Researcher: How does a nanobody grip a surface where hydrophobic side chains lie among charged ones and exposed backbone? The target is a BIG2 domain-containing protein from a Bacteroidales bacterium.

Target sequence: MRNRMIINSLVCFLCISCIRSDGENLIQEINNDFLERIELSKKHIIMNVGDEILLCDIITGKFFSDYENTIIITHYPSNITVPEYNWMSSDPMVAEIRDNKLIGIFPGEALLIVKVKGLDEEAICSVTVLE

Starting nanobody: QVQLVESGGGSVQAGGSLRLSCAASGTTSNIYIMGWFRQAPGKEREGVAALLVSDGATYYADSVKGRFTVSLDNAKNTVYLQMNSLKPEDTALYYCAAYPKRRLGEPLPKDSSYWGQGTQVTVSA

In silico complex, binder last:
Amino acid sequence: MRNRMIINSLVCFLCISCIRSDGENLIQEINNDFLERIELSKKHIIMNVGDEILLCDIITGKFFSDYENTIIITHYPSNITVPEYNWMSSDPMVAEIRDNKLIGIFPGEALLIVKVKGLDEEAICSVTVLE
Amino acid sequence: QVQLVESGGGSVQAGGSLRLSCAASGTTSNIYIMGWFRQAPGKEREGVAALLVSDGATYYADSVKGRFTVSLDNAKNTVYLQMNSLKPEDTALYYCAAYPKRRLGEPLPKDSSYWGQGTQVTVSA
């Protein structure tokens, strides 16, 4: 029991990267109907106009040393393949997604939303952009 | 240091057009976002339009979308706001702002944004 929980936690921490990991031999062609949930490493962020934060997924499988400047998406169970994430902003005038980054554009409030392509599963991070 | 100077404000009748200019001078090489804000009497300041300097992407408030256009002249370091089909509700003091690129989580310097003094736009019915 404890070892299985530790393994699941280690997969989340060990697989944090903006760069896709190659050579994963445990990747299965799993129907997306087996996906239980996704989570974001941050649920609320405060940023300033001109700030950038990286948007990374756990599937790419590299350690990332700049955790404070990264939002990481994790899927459960961790041993399945998720086909594609779609990132969206509820208000691109406040915060915009470009080149795998969230950019603070104008002061205000927005939601960062990520969905799994073809499924109803989503995760949300509230974003406050300050001057 | 960056200095911003707005111009082009004035009075027009509803349905008219104005073009605002915001000339940037000083150390402008680190400016990442330029934008326009407005504040009407008794109201909170609101964002109108923004532009990413790196690739020219533009963003608009819903209230001005389709009527206003923001653009950049890199050679002159000048951002424009073309305002068409003006309404009395557009009456406000318009400000230009400029923001440098920053990393989330680093302490903000005191000069984290630059602002002009504003230019008045008055739209009569």

Modeller: The structures and binding outcomes here are all predictions, with no measured affinities behind them. Residues are numbered sequentially along each chain, not by an antibody scheme.

Researcher: The first design is A50Y+D55E, in CDR2. The binder's A50 rests against target F106, and its D55 forms a salt bridge with target R98. What happens?

Modeller: The pair is predicted to impair binding severely, leaving no reliable pose. Tyrosine may crowd F106, or the longer acid may misplace its charge, but the effects cannot be separated. The starting nanobody remains the baseline.

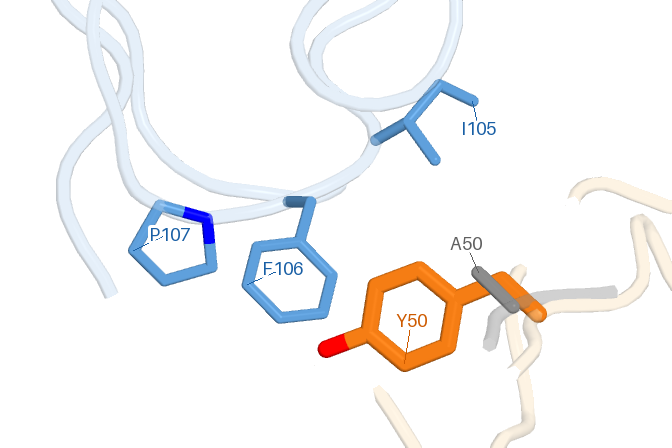
A50Y is shown near target I105, F106 and P107, with the old side chain gray, the new one orange and target residues blue. The close-ups each come from a single predicted structure, whose polar contacts are dashed; the text goes by what most predictions agree on, which may be fewer bonds.

Researcher: What about R102V in CDR3? This arginine forms a salt bridge with target D51, while its backbone hydrogen-bonds to that of target G50 and E52.

Modeller: That design is expected to be a much weaker binder, with no dependable placement. Valine lacks the charge, and its branching may disturb the backbone pairing.

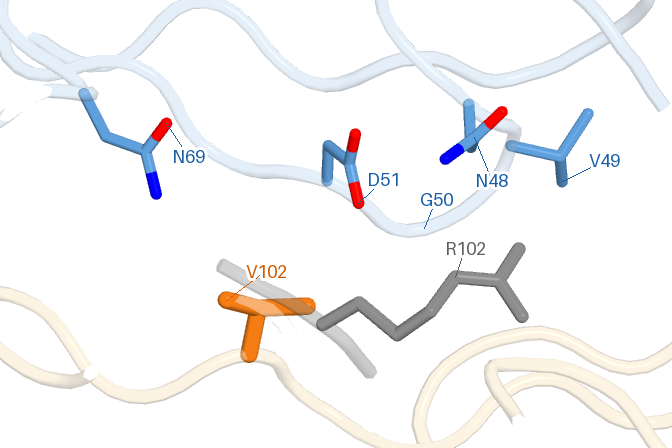
R102V is shown with target N48, V49, G50, D51 and N69.

Researcher: And Y32V in CDR1? The tyrosine lies against target G50, E52 and I103 and hydrogen-bonds to E52.

Modeller: It is computed to be strongly unfavorable, and the complex becomes uncertain. One likely cost is that valine offers E52 no side-chain hydrogen bond.

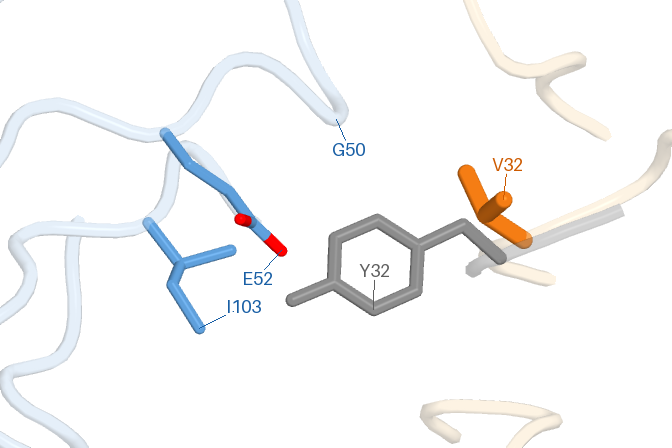
Y32V is shown beside target G50, E52 and I103.

Researcher: How does R102Y fare, replacing the arginine that pairs with target D51?

Modeller: It is predicted to be very harmful, with no convincing pose. Tyrosine is large and can donate a hydrogen bond, but like valine it is uncharged, suggesting that arginine's charge or flexible reach matters.

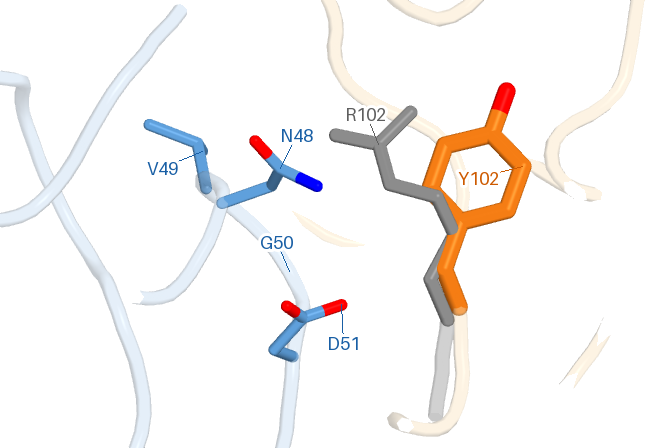
R102Y is shown with target N48, V49, G50 and D51.

Researcher: What does Y32L do where the tyrosine meets target G50, E52 and I103?

Modeller: The model predicts that it greatly impairs binding and cannot place it reliably. Leucine brings more hydrophobic surface than valine, but still no polar partner for E52.

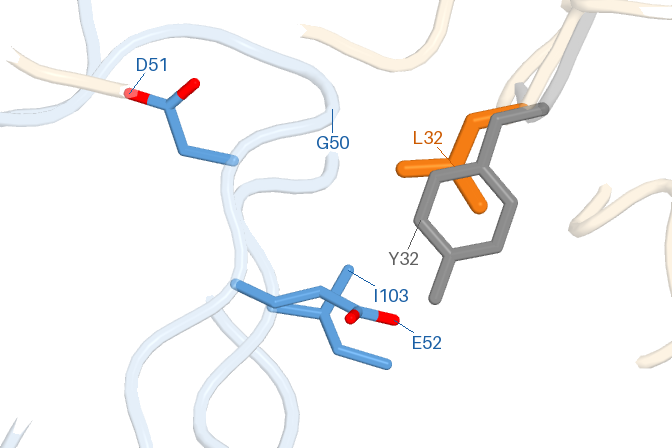
Y32L, laid onto the earlier design's pose, appears with target G50, D51, E52 and I103.

Researcher: Y59D changes a CDR2 tyrosine that touches target M93, E96 and I105. What follows?

Modeller: A far weaker binder is expected, without a trustworthy pose. Aspartate probably gives up the ring's broad contact while bringing negative charge near E96.

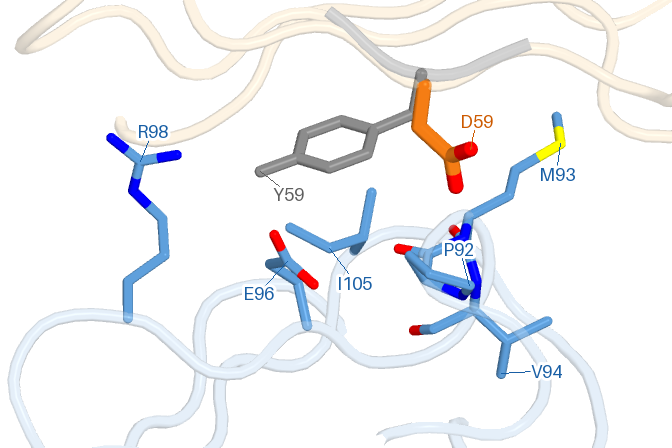
Y59D, laid onto the earlier design's pose, appears with target P92, M93, V94, E96, R98 and I105.

Researcher: And I33V, in CDR1, where isoleucine sits against target V49 and I105?

Modeller: This is computed to be clearly unfavorable, and the pose is uncertain. Valine is one carbon shorter and may not span both hydrophobic partners. The baseline is still the starting sequence.

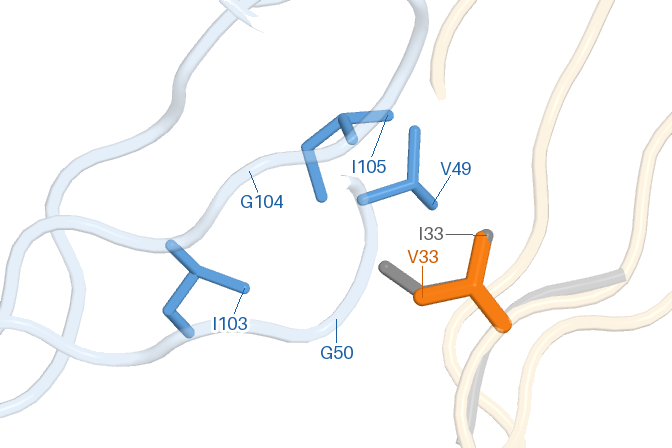
I33V is shown with target V49, G50, I103, G104 and I105.

Researcher: What about Y99F in CDR3? The tyrosine leans on target V49.

Modeller: The mutation is predicted to improve binding and enters the baseline. Phenylalanine keeps the V49 contact, so the contacts alone don't explain the gain. Possibly the hydroxyl is costly to bury there.

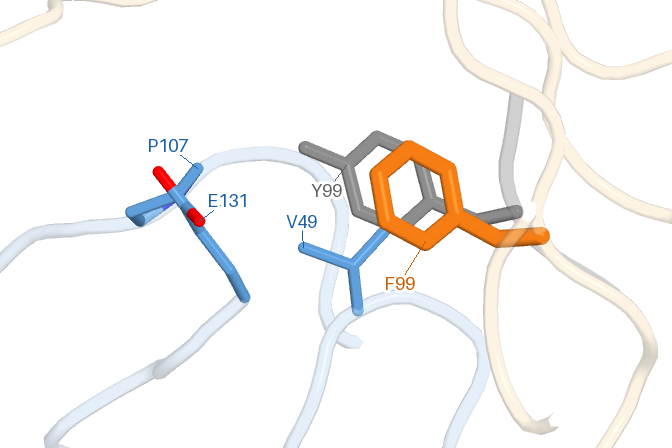
Y99F is shown near target V49, P107 and E131.

Researcher: How about I33W+A50V? Binder I33 touches target V49 and I105, and binder A50 touches target F106.

Modeller: Together they are predicted to be very harmful, with no settled pose. Both add bulk against neighboring target residues, so crowding is plausible, though neither can be blamed individually.

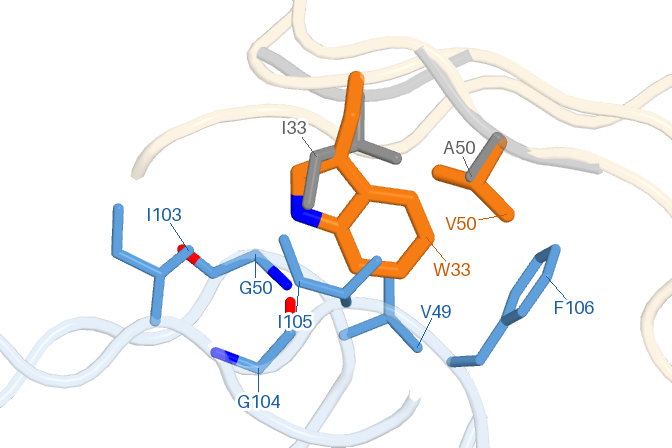
I33W+A50V, laid onto the earlier design's pose, appears with target V49, G50, I103, G104, I105 and F106.

Researcher: Y32F removes only the hydroxyl from the tyrosine that contacts target G50 and I103 and hydrogen-bonds to E52. What is the result?

Modeller: It is computed to be highly unfavorable, and no reliable complex emerges. Since the ring survives, this points to the hydrogen bond with E52 as the important loss.

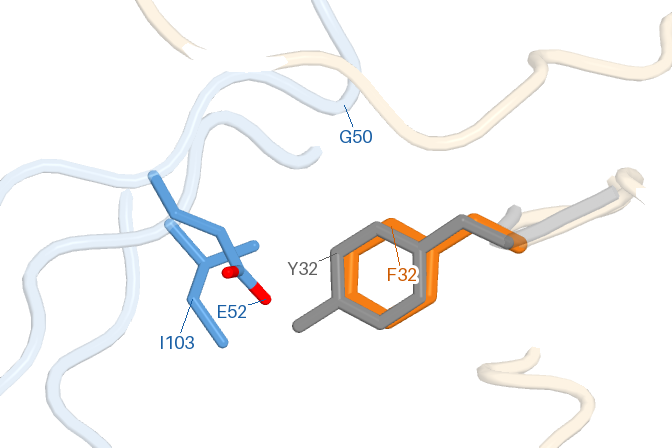
Y32F is shown beside target G50, E52 and I103.

Researcher: And I33N, at the isoleucine touching target V49 and I105?

Modeller: Expect a much weaker binder, whose placement is unresolved. An amide probably suits those hydrophobic neighbors poorly. The baseline still carries only Y99F.

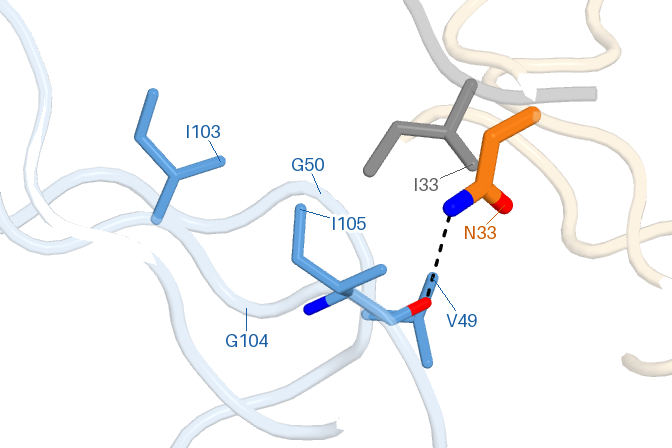
I33N is shown with target V49, G50, I103, G104 and I105.

Researcher: What does L104Y do in CDR3? The leucine nestles against target M47 and I53, with a backbone hydrogen bond to target N69.

Modeller: It is predicted to improve binding greatly and joins the baseline. Tyrosine keeps those contacts, reaches target K42 and I45, and gains a backbone-to-backbone hydrogen bond with target E52, although binder R103 stops touching N69. The larger ring likely fills the hydrophobic patch more fully and may help seat the loop against the strand.

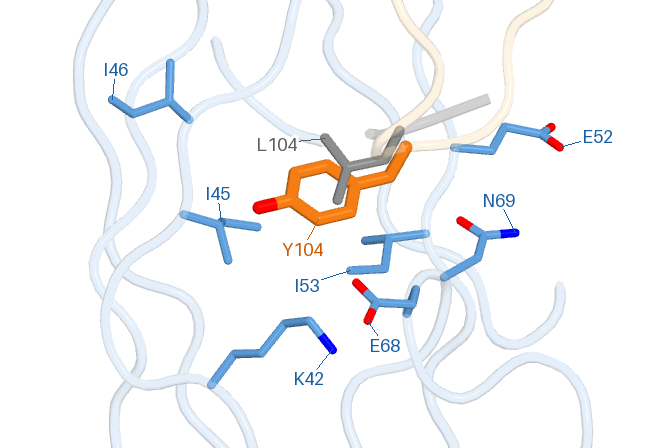
L104Y is shown with target K42, I45, I46, E52, I53, E68 and N69.

Researcher: What about Y32N+I33V? Binder Y32 contacts target G50, E52 and I103, hydrogen-bonding to E52, while binder I33 touches target V49 and I105.

Modeller: This design is expected to be a stronger binder and becomes the baseline. N32 hydrogen-bonds to E52 and the backbone of G50, which fits the idea that this position needs a polar group more than a ring. V33 keeps V49 but loses I105. Binder L52 shifts from target R98 to I103, binder F37 leaves target F106, and binder L108 loosens from target N48. I33V alone was predicted to be harmful in the starting sequence, but the background has changed and Y32N never appears alone, so the credit belongs to the pair.

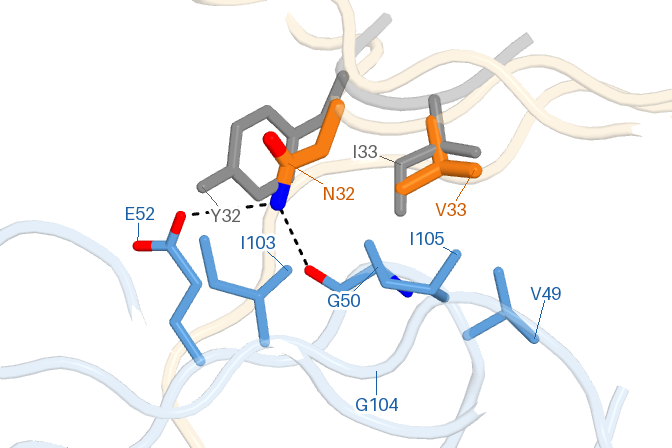
Y32N+I33V is shown with target V49, G50, E52, I103, G104 and I105.

Researcher: And A57S in CDR2, where alanine only grazes target R98?

Modeller: It is predicted to be harmless but no real help, so the baseline keeps alanine. Serine gains a hydrogen bond to R98, perhaps merely replacing one that water would supply.

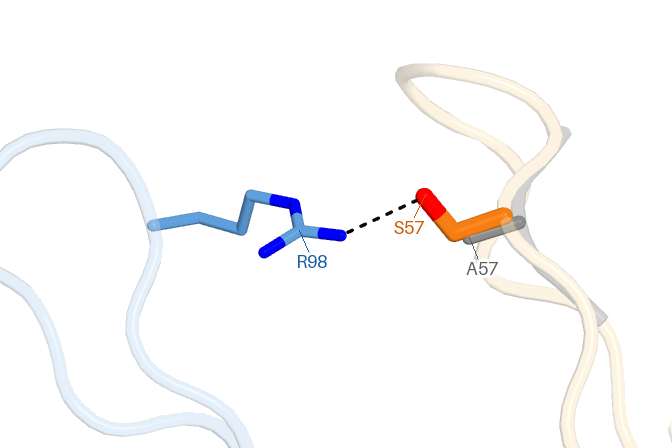
A57S is shown next to target R98.

Researcher: How does L108P fare in CDR3? The leucine now just brushes target N48.

Modeller: Predicted binding is essentially unchanged, and the baseline keeps leucine. Proline makes no lasting target contact, so this side chain probably contributes little here.

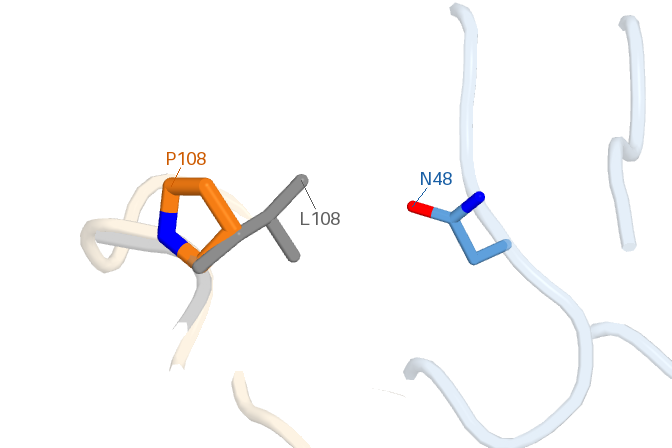
L108P is shown near target N48.

Researcher: Which design comes out best overall?

Modeller: The one carrying Y32N+I33V+Y99F+L104Y. It is expected to be a much stronger binder than the start, and its interface is modelled with confidence.

Final nanobody: QVQLVESGGGSVQAGGSLRLSCAASGTTSNINVMGWFRQAPGKEREGVAALLVSDGATYYADSVKGRFTVSLDNAKNTVYLQMNSLKPEDTALYYCAAFPKRRYGEPLPKDSSYWGQGTQVTVSA

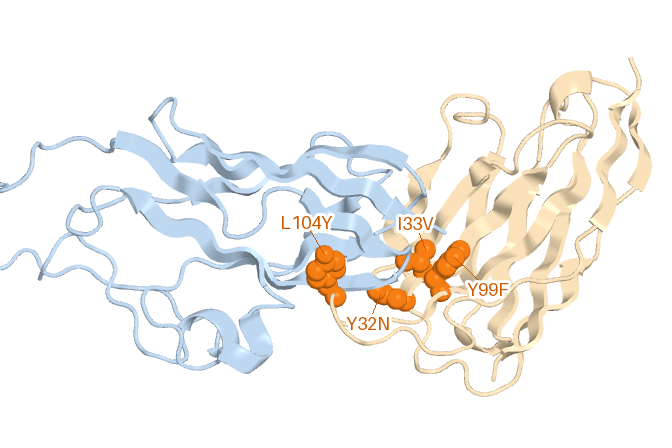
The whole final complex shows the target in pale blue, the binder in pale orange and the side chains that differ from the start as orange spheres.

Researcher: What does this target want from a binder?

Modeller: The predictions favor a CDR3 that pairs its backbone with target G50 and E52, with arginine at binder 102 beside target D51 and tyrosine at 104 covering target K42, I45, M47 and I53. Binder 32 needs a hydrogen-bond donor for E52. Target V49 suits hydrophobic partners: phenylalanine at 99 and an aliphatic residue at 33, with valine favored only alongside N32 in the later background. Tyrosine at 59 covers the target's M93 and I105 patch. Salt bridges from binder R45, D55 and R103 to target E131, R98 and D66 persist, though their individual worth is untested.

The predictions argue against purely hydrophobic side chains at 32, asparagine at 33, aspartate at 59, and valine or tyrosine at 102. Extra bulk at 50 also looks risky, although that evidence comes only from paired mutations.